User: The target is a lipocalin-like domain-containing protein.

Target sequence: MKKIFLVGLISLFLSGCNKTVSDEVVSDKMFIGDWKCNYIDYKSIWDGNNFGEYKIDEKFEVLVTFKYENNSLYSKITNKDEWTKRSLVEEYNNKTIQDEDGFLKMKVTKSLKKVSDDKFITTDECEFISKDEEYDSFNRKFKNEITCTRIR

Starting binder: MTAEERFLKLVRFMFRQAKRLDDSGPDPEKLEAFLDWFDNFKRRFFRALWFGDEDFEFDDDAFWN

Predicted structure:
Amino acid sequence: MKKIFLVGLISLFLSGCNKTVSDEVVSDKMFIGDWKCNYIDYKSIWDGNNFGEYKIDEKFEVLVTFKYENNSLYSKITNKDEWTKRSLVEEYNNKTIQDEDGFLKMKVTKSLKKVSDDKFITTDECEFISKDEEYDSFNRKFKNEITCTRIR
Amino acid sequence: MTAEERFLKLVRFMFRQAKRLDDSGPDPEKLEAFLDWFDNFKRRFFRALWFGDEDFEFDDDAFWN
Repeated sequence: MKKIFLVGLISLFLSGCNKTVSDEVVSDKMFIGDWKCNYIDYKSIWDGNNFGEYKIDEKFEVLVTFKYENNSLYSKITNKDEWTKRSLVEEYNNKTIQDEDGFLKMKVTKSLKKVSDDKFITTDECEFISKDEEYDSFNRKFKNEITCTRIR
Repeated sequence: MTAEERFLKLVRFMFRQAKRLDDSGPDPEKLEAFLDWFDNFKRRFFRALWFGDEDFEFDDDAFWN
């Protein structure tokens, strides 16, 4: 009656070999201090058969300060007066969120890599796929990669 | 609002835009304009997401007006 989808079982078996080097538990308190962050935004466009290579869409450097108050992390760009509440460890948890309707499928993965006590990388990778071949020009992949190095 | 909730709002926003575009019928010039608008929107969204801009708004009529 119903088809059996065996492909998912094979994927589950292989995913058990995933490395956890970047899965070290990190407290939001790790981020307290001043950081120099390279913000790089990438885009990849569908060529009709495949996604092309990522190309830099936007790139800049920013100075960021974090503080920890009232059991919450806050960030500020150095030349602005506004503190913003953050939850970096909770937000960048290596989970993939995906959803779809009858036209578009979307997914995103948000990850955090602690390189050292003085360096971390956040990555947001997002994919949009049209379910209608006539609209393949919608197909996009985006990657936002922010590399922060501690100043103090 | 959590970062997950903010992303889900993005997903739902994009589904509404895609459906509205599909309902408007085939129009290659409108599709090209929409993709250009979307690329600019994505840049603004990723900035807002990383810098924690809770005031970032999903304006359903931004492209259509």

Reply: The structures and binding outcomes here are all predictions, with no experimental measurements behind them.

User: The first step makes F38→R, R47→S and W50→F in the binder's second helix. F38 touches target F128 and F142, R47 bonds with target Y39 and E58, and W50 sits among target C37, V64, I146 and C148. How does the interaction change?

Reply: It is predicted to be greatly diminished, so the start remains the working design. No reliable bound arrangement emerges. Putting a charge between aromatic rings may be costly, but this step cannot separate the changes.

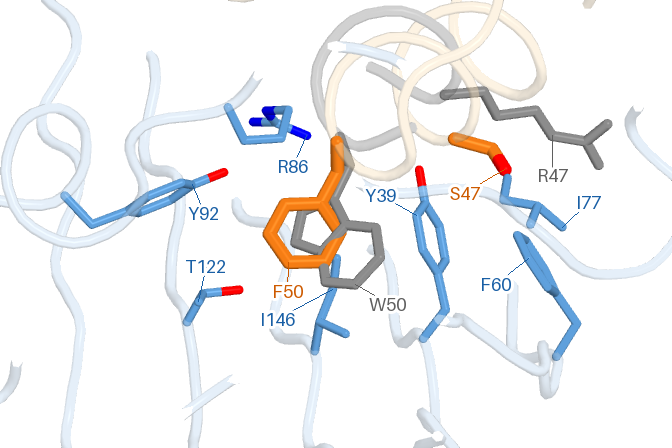
W50→F and R47→S near target Y39, R86 and I146, with old side chains gray, new ones orange and target residues blue. Only one of the repeated predictions is pictured each time, with dashes for its possible hydrogen bonds; the description keeps to bonds found in a majority of the models.

User: Binder D39, in helix 2, forms salt bridges with target K43 and R140, while L49 and the loop residue G52 only graze the target. D39→A, L49→K and G52→S would impair recognition. True?

Reply: True, predicted recognition is severely impaired, and the binder cannot be placed with confidence. Losing the aspartate's salt bridges is a plausible cause, though the other changes may contribute.

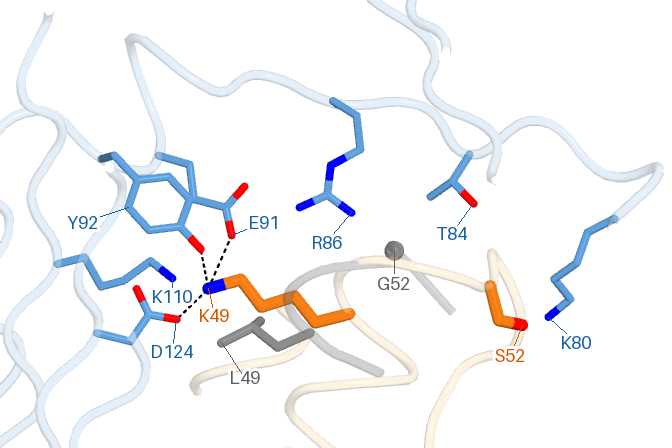
L49→K and G52→S near target T84, R86, E91 and K110.

User: Are L21→M, P26→Y and L35→M expected to increase affinity? L21 in helix 1 touches target F138, P26 in a loop brushes target E134 and Y135, and L35 in helix 2 meets target S137, F138 and R140.

Reply: No, a decrease is expected. The binder shifts, its M21 and Y26 make no lasting contact, and M35 retains only target F138. Branched leucines may fit this patch better than flexible methionines.

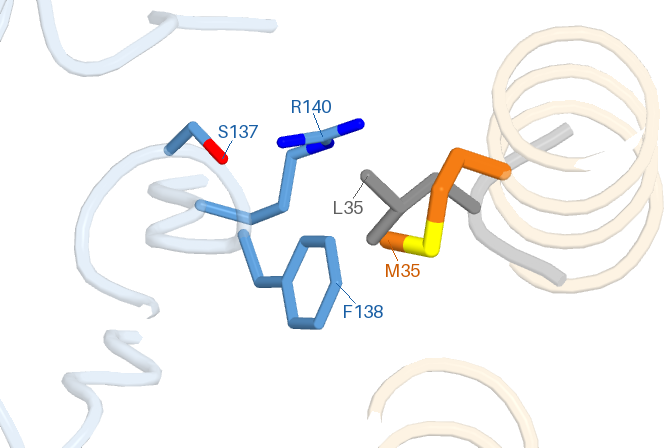
L35→M beside target S137, F138 and R140.

User: Binder A18, in helix 1, rests against target F103. Would you keep A18→S or drop it?

Reply: Keep it; predicted binding improves, and this becomes the working design. Serine still touches target F103 and also reaches L104. Its slightly larger side chain probably fits more closely against this target loop.

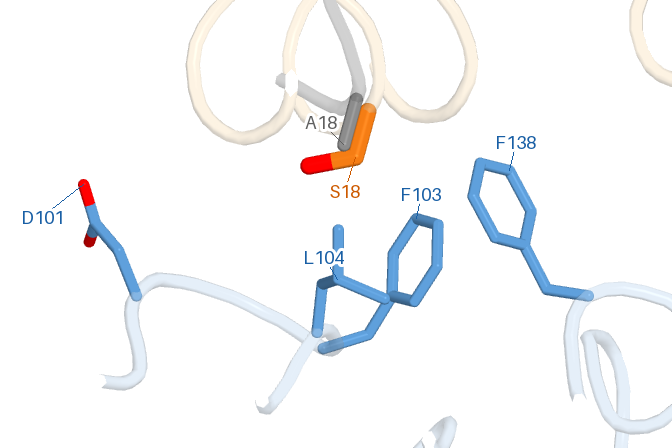
A18→S beside target F103 and L104.

User: Binder L31, in helix 2, lies against target Y135 and F138. Does L31→A raise, lower or preserve binding?

Reply: It lowers predicted binding sharply. Alanine reaches only target F138, while binder S18 loses target L104 and binder D22 loses target Y135. Leucine's nonpolar bulk seems to cover the aromatic pair and steady the contacts nearby.

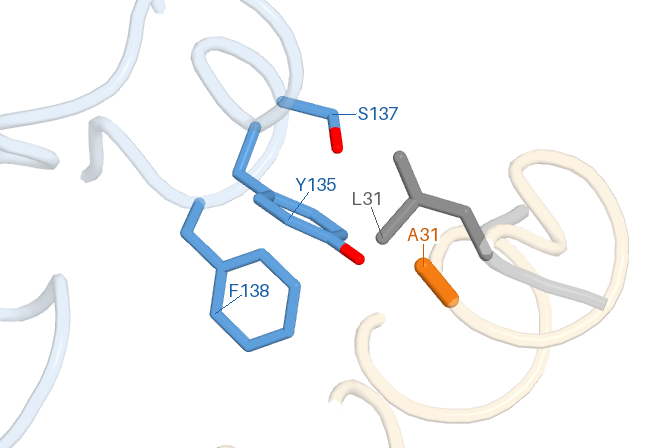
L31→A beside target Y135 and F138.

User: Binder V11, in helix 1, touches target M106. Would V11→A help or hurt?

Reply: It is predicted to help greatly, and joins S18 in the working design. Alanine still touches M106. Binder L10 and M14 leave that residue and gain target F128 and L104 respectively, and binder L8 gains target D99. The smaller side chain may let the helix settle better against the target's strands.

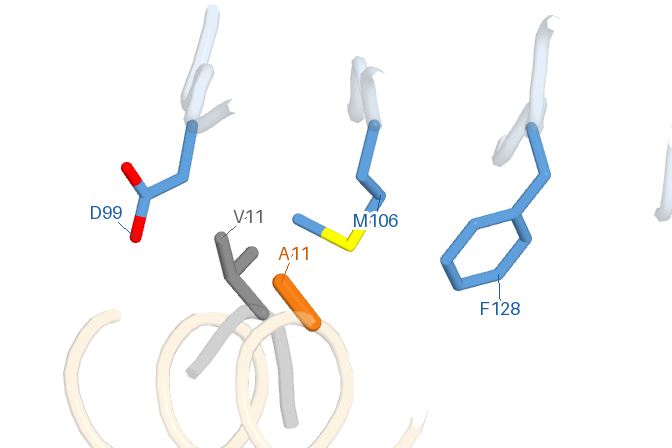
V11→A near target D99, M106 and F128.

User: What do F7→L, L31→M and R43→H do to the interaction? F7 in helix 1 touches target V108 and K110, L31 meets target F138, and R43 in helix 2 forms a salt bridge with target D57.

Reply: The modelled interaction is diminished. L7 touches target I97 and V108, M31 meets target Y135 and F138, and H43 hydrogen-bonds to target D41 and D57. Binder F46 trades target F142 and N144 for C126. These contacts single out no cause.

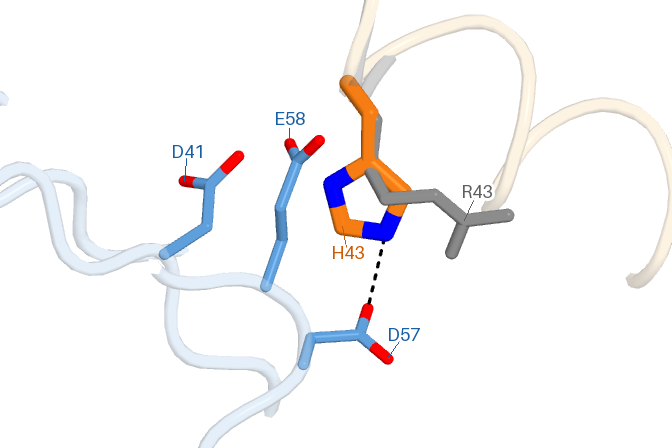
R43→H beside target D41, D57 and E58.

User: In helix 2, L31 touches target F138, D39 pairs with target K43 and R140, and F51 nestles among target Y39, F60, V62 and I77. Is it true that L31→H, D39→W and F51→Y would impair recognition?

Reply: True, a large loss is predicted. H31 has no stable partner, W39 touches target K43 and I45 without the salt bridges, and Y51 retains only target I77. Removing charge from a basic patch while adding polarity at nonpolar ones probably mismatches both.

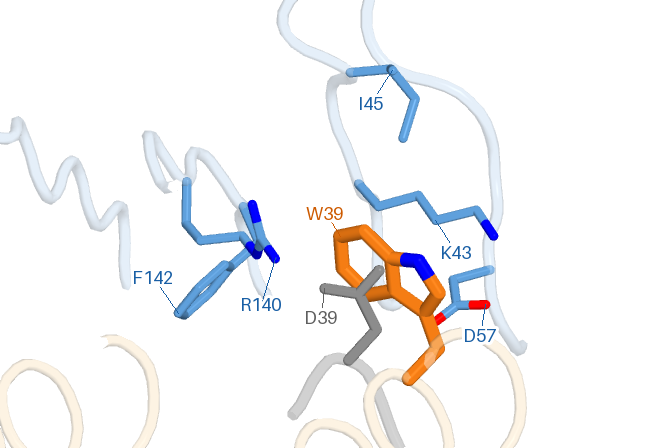
D39→W near target K43, I45 and R140.

User: Should K9→A, A11→M and R47→A increase affinity? K9 in helix 1 has no regular partner, A11 touches target M106, and R47 pairs with target E58 and leans on F60.

Reply: No, a steep decrease is expected. A9 stays out of contact, while M11 meets target I97, Q98, M106 and V108, and binder L8 loses target I97 and D99. A47 keeps only the backbone hydrogen bond to target Y39. Crowding at position 11 and the missing salt bridge could both matter.

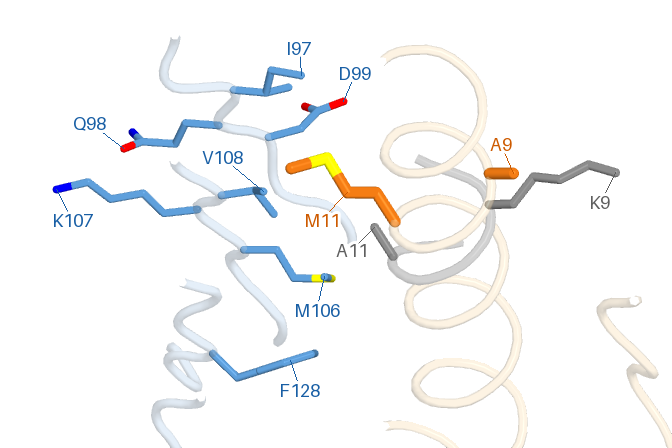
A11→M and K9→A near target I97, Q98, M106 and V108.

User: Binder F15, in helix 1, lies across target D99, E100, D101 and L104. Keep or drop F15→M?

Reply: Drop it; predicted binding suffers badly. Methionine touches the same residues, so the contacts do not explain the loss. A flat, rigid ring may cover this surface better than a flexible chain.

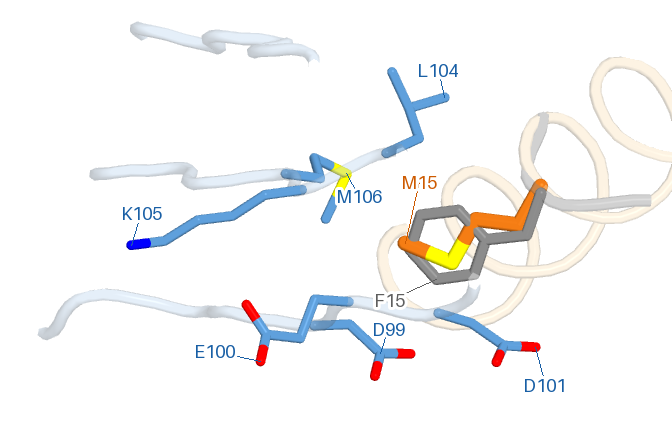
F15→M beside target D99, E100, D101 and L104.

User: Binder W50 touches target V64, I146 and C148, with a backbone hydrogen bond to target R86. Indicate whether W50→H raises, lowers or preserves binding.

Reply: It roughly preserves predicted binding, and the working design retains W50. Histidine keeps the backbone bond and target I146, and adds a hydrogen bond to target N144, which may offset the lost nonpolar contact.

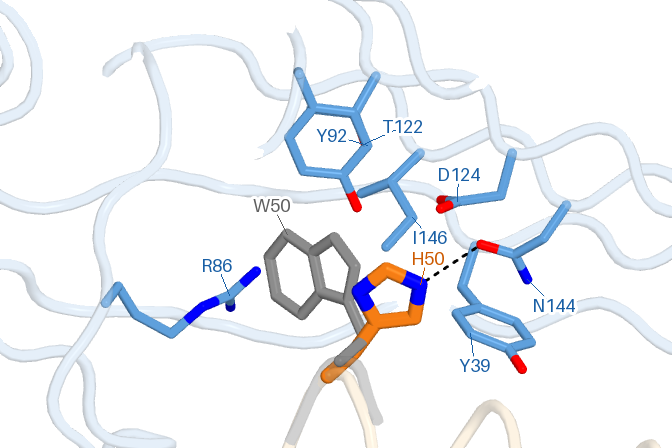
W50→H near target R86, N144 and I146.

User: Starting from that same tryptophan and its contacts, would W50→F help or hurt?

Reply: Neither, really, in the predictions, so W50 stays. Phenylalanine keeps target R86 and I146, and exchanges V64 and C148 for Y39, V62 and I77. The pocket appears to accept different rings. That suggests the first step's loss owes more to F38→R, R47→S or both, although the background differs.

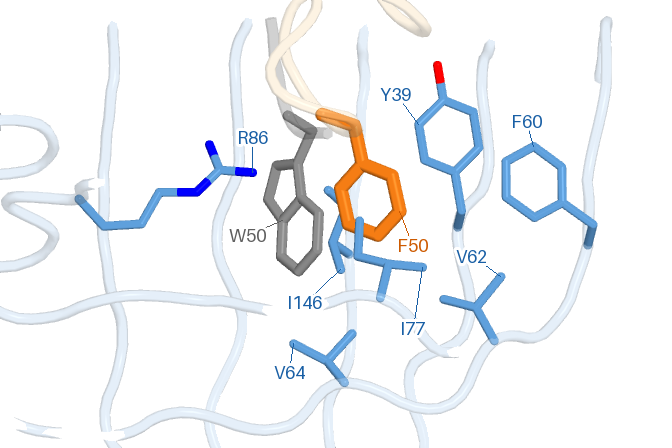
W50→F among target Y39, V62, I77 and I146.

User: Binder R12, in helix 1, forms a salt bridge with target D99. How does R12→K alter the interaction?

Reply: It leaves the computed interaction essentially unaltered and is not carried forward. Lysine makes the same salt bridge, so either positive side chain seems to serve.

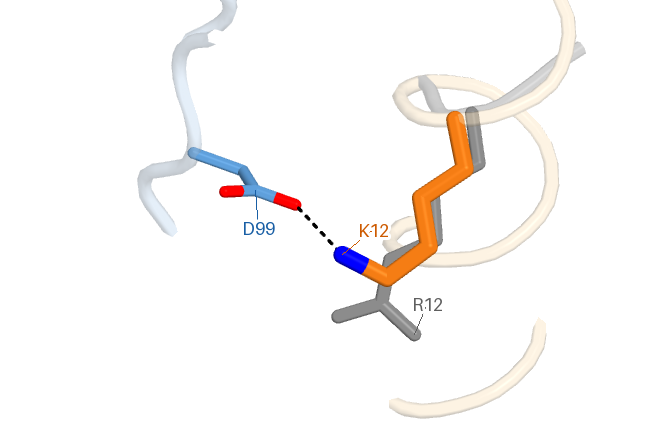
R12→K beside target D99.

User: Binder E4, early in helix 1, touches target I97. E4→A would impair recognition. True?

Reply: True, recognition is predicted to fall markedly. Alanine still touches I97. Elsewhere, binder R12 gains a salt bridge with target D101, while binder D39 and R47 lose close packing with target K43 and F60 respectively. These scattered shifts do not clearly explain so large a loss.

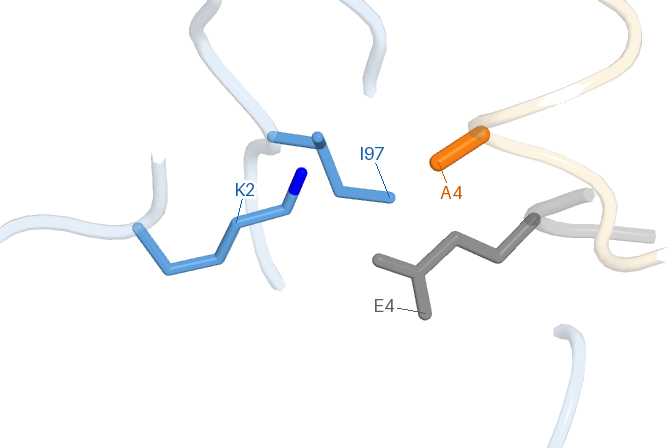
E4→A near target K2 and I97.

User: Is higher affinity expected from A11→P, F46→Y and F51→R? A11 touches target M106, F46 in helix 2 meets target F142 and N144, and F51 contacts target Y39, F60, V62 and I77.

Reply: No, much lower affinity is expected. The binder shifts, with P11 still on target M106 and Y46 hydrogen-bonding to target D124. R51 pairs with target E58 but keeps only F60 of its former partners. Proline may distort the helix, and arginine probably suits the nonpolar patch poorly, but neither effect is isolated.

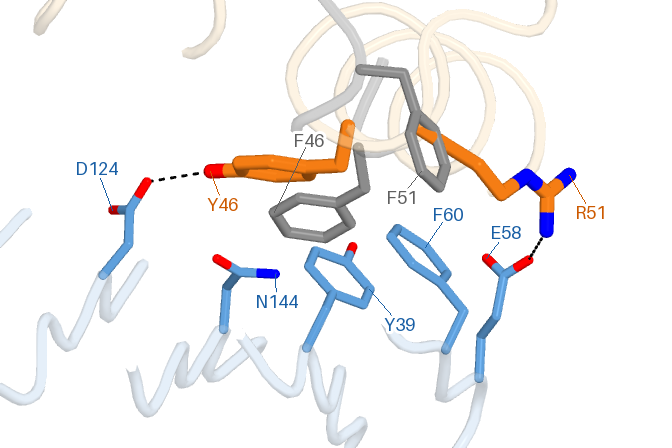
F51→R and F46→Y near target E58, F60 and D124, with the old binder laid onto the new pose.

User: Would you keep or drop F7→I, D22→L and K42→T? F7 touches target V108 and K110, D22 in helix 1 hydrogen-bonds to target Y135, and K42 in helix 2 pairs with target D41 and D57 and touches F142.

Reply: Keep them; modelled binding improves, and all three enter the working design. I7 meets target I97 and V108, L22 touches target F103 and Y135, and T42 retains target F142 without the salt bridges. Binder F38 also gains target L104 and R140. Better nonpolar fit may outweigh the lost polar bonds, though no single change can take the credit.

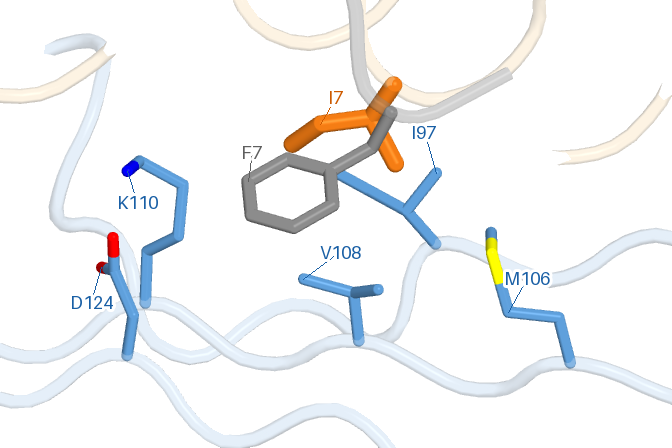
F7→I near target I97, V108 and K110.

User: Binder R43 now touches target D41 and forms a salt bridge with target E58. Does R43→S raise, lower or preserve binding?

Reply: Predicted binding is about preserved, and R43 stays. Serine only skims target D41, D57 and F142. The salt bridge seems dispensable, perhaps because binder R47 also pairs with target E58.

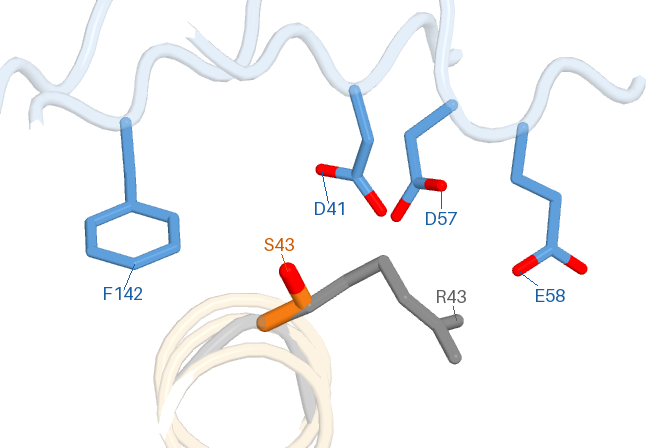
R43→S near target D41, D57, E58 and F142.

User: Binder L8, in helix 1, rests on target I97 and D99. Would L8→R help or hurt?

Reply: Neither is predicted, so L8 remains. Arginine keeps target I97 and hydrogen-bonds to the backbone of target Q98. Its long carbon stem probably stands in for leucine.

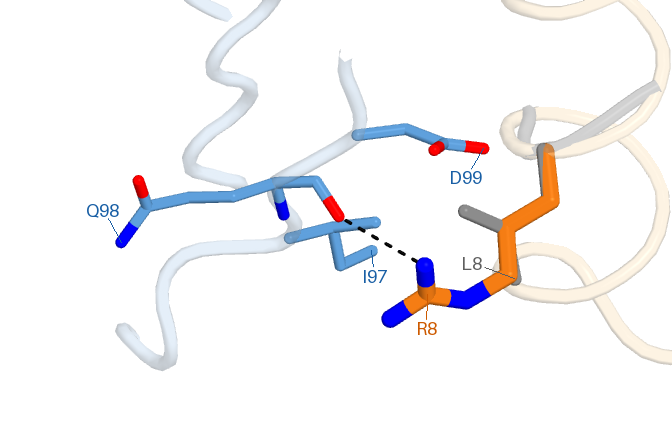
L8→R beside target I97, Q98 and D99.

User: Binder F15 now covers target D99, E100, D101, L104 and M106. State how F15→Y alters the interaction.

Reply: The predicted interaction is about the same, so F15 stays. Tyrosine keeps these partners except M106, and adds hydrogen bonds to target D99 and the backbone of E100. Together with the methionine result, this suggests that the ring matters and the hydroxyl adds little overall.

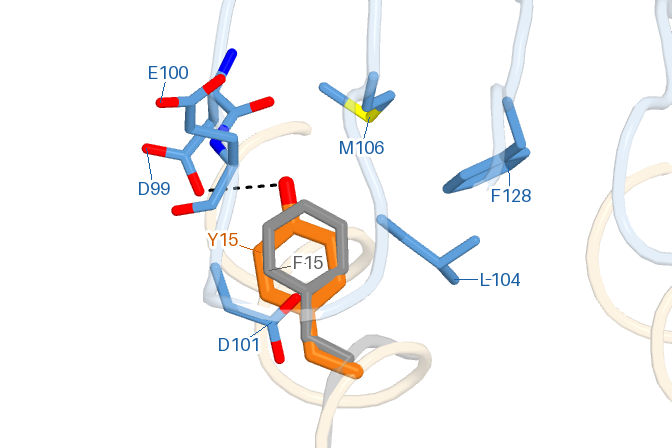
F15→Y beside target D99, E100, D101 and L104.

User: Which design ranks best overall, and what does this target want from a binder?

Reply: The best carries F7→I, V11→A, A18→S, D22→L and K42→T. It is predicted to bind far better than the start, with a confidently modelled interface.

Its sequence: MTAEERILKLARFMFRQSKRLLDSGPDPEKLEAFLDWFDNFTRRFFRALWFGDEDFEFDDDAFWN

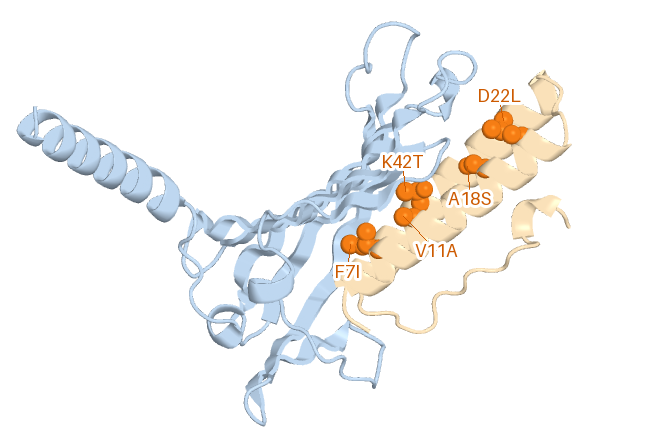
The whole final complex, with the target pale blue, the binder pale orange and side chains that differ from the start as orange spheres.

Along the binder's first helix, the predictions favor a small alanine at 11 against target M106, an aromatic ring at 15 over target D99 to L104, and serine at 18 beside target F103. They also favor glutamate at 4, for unclear reasons. Isoleucine at 7 and leucine at 22 are supported only as a set with threonine at 42.

Along the second helix, they favor leucine at 31 against target Y135 and F138. Combined changes suggest, less firmly, keeping binder L35, F38, F46 and F51 nonpolar, D39 acidic opposite target K43 and R140, and R47 basic opposite target E58. Binder position 50 accepts tryptophan, phenylalanine or histidine, and positions 8, 12 and 43 tolerate arginine, lysine and serine respectively.

The predictions argue against trimming binder E4 or L31 to alanine and against removing the ring at 15. With less certainty, they also disfavor bulk or proline at 11, loss of charge at 39 or 47, and more polar side chains at 38 or 51.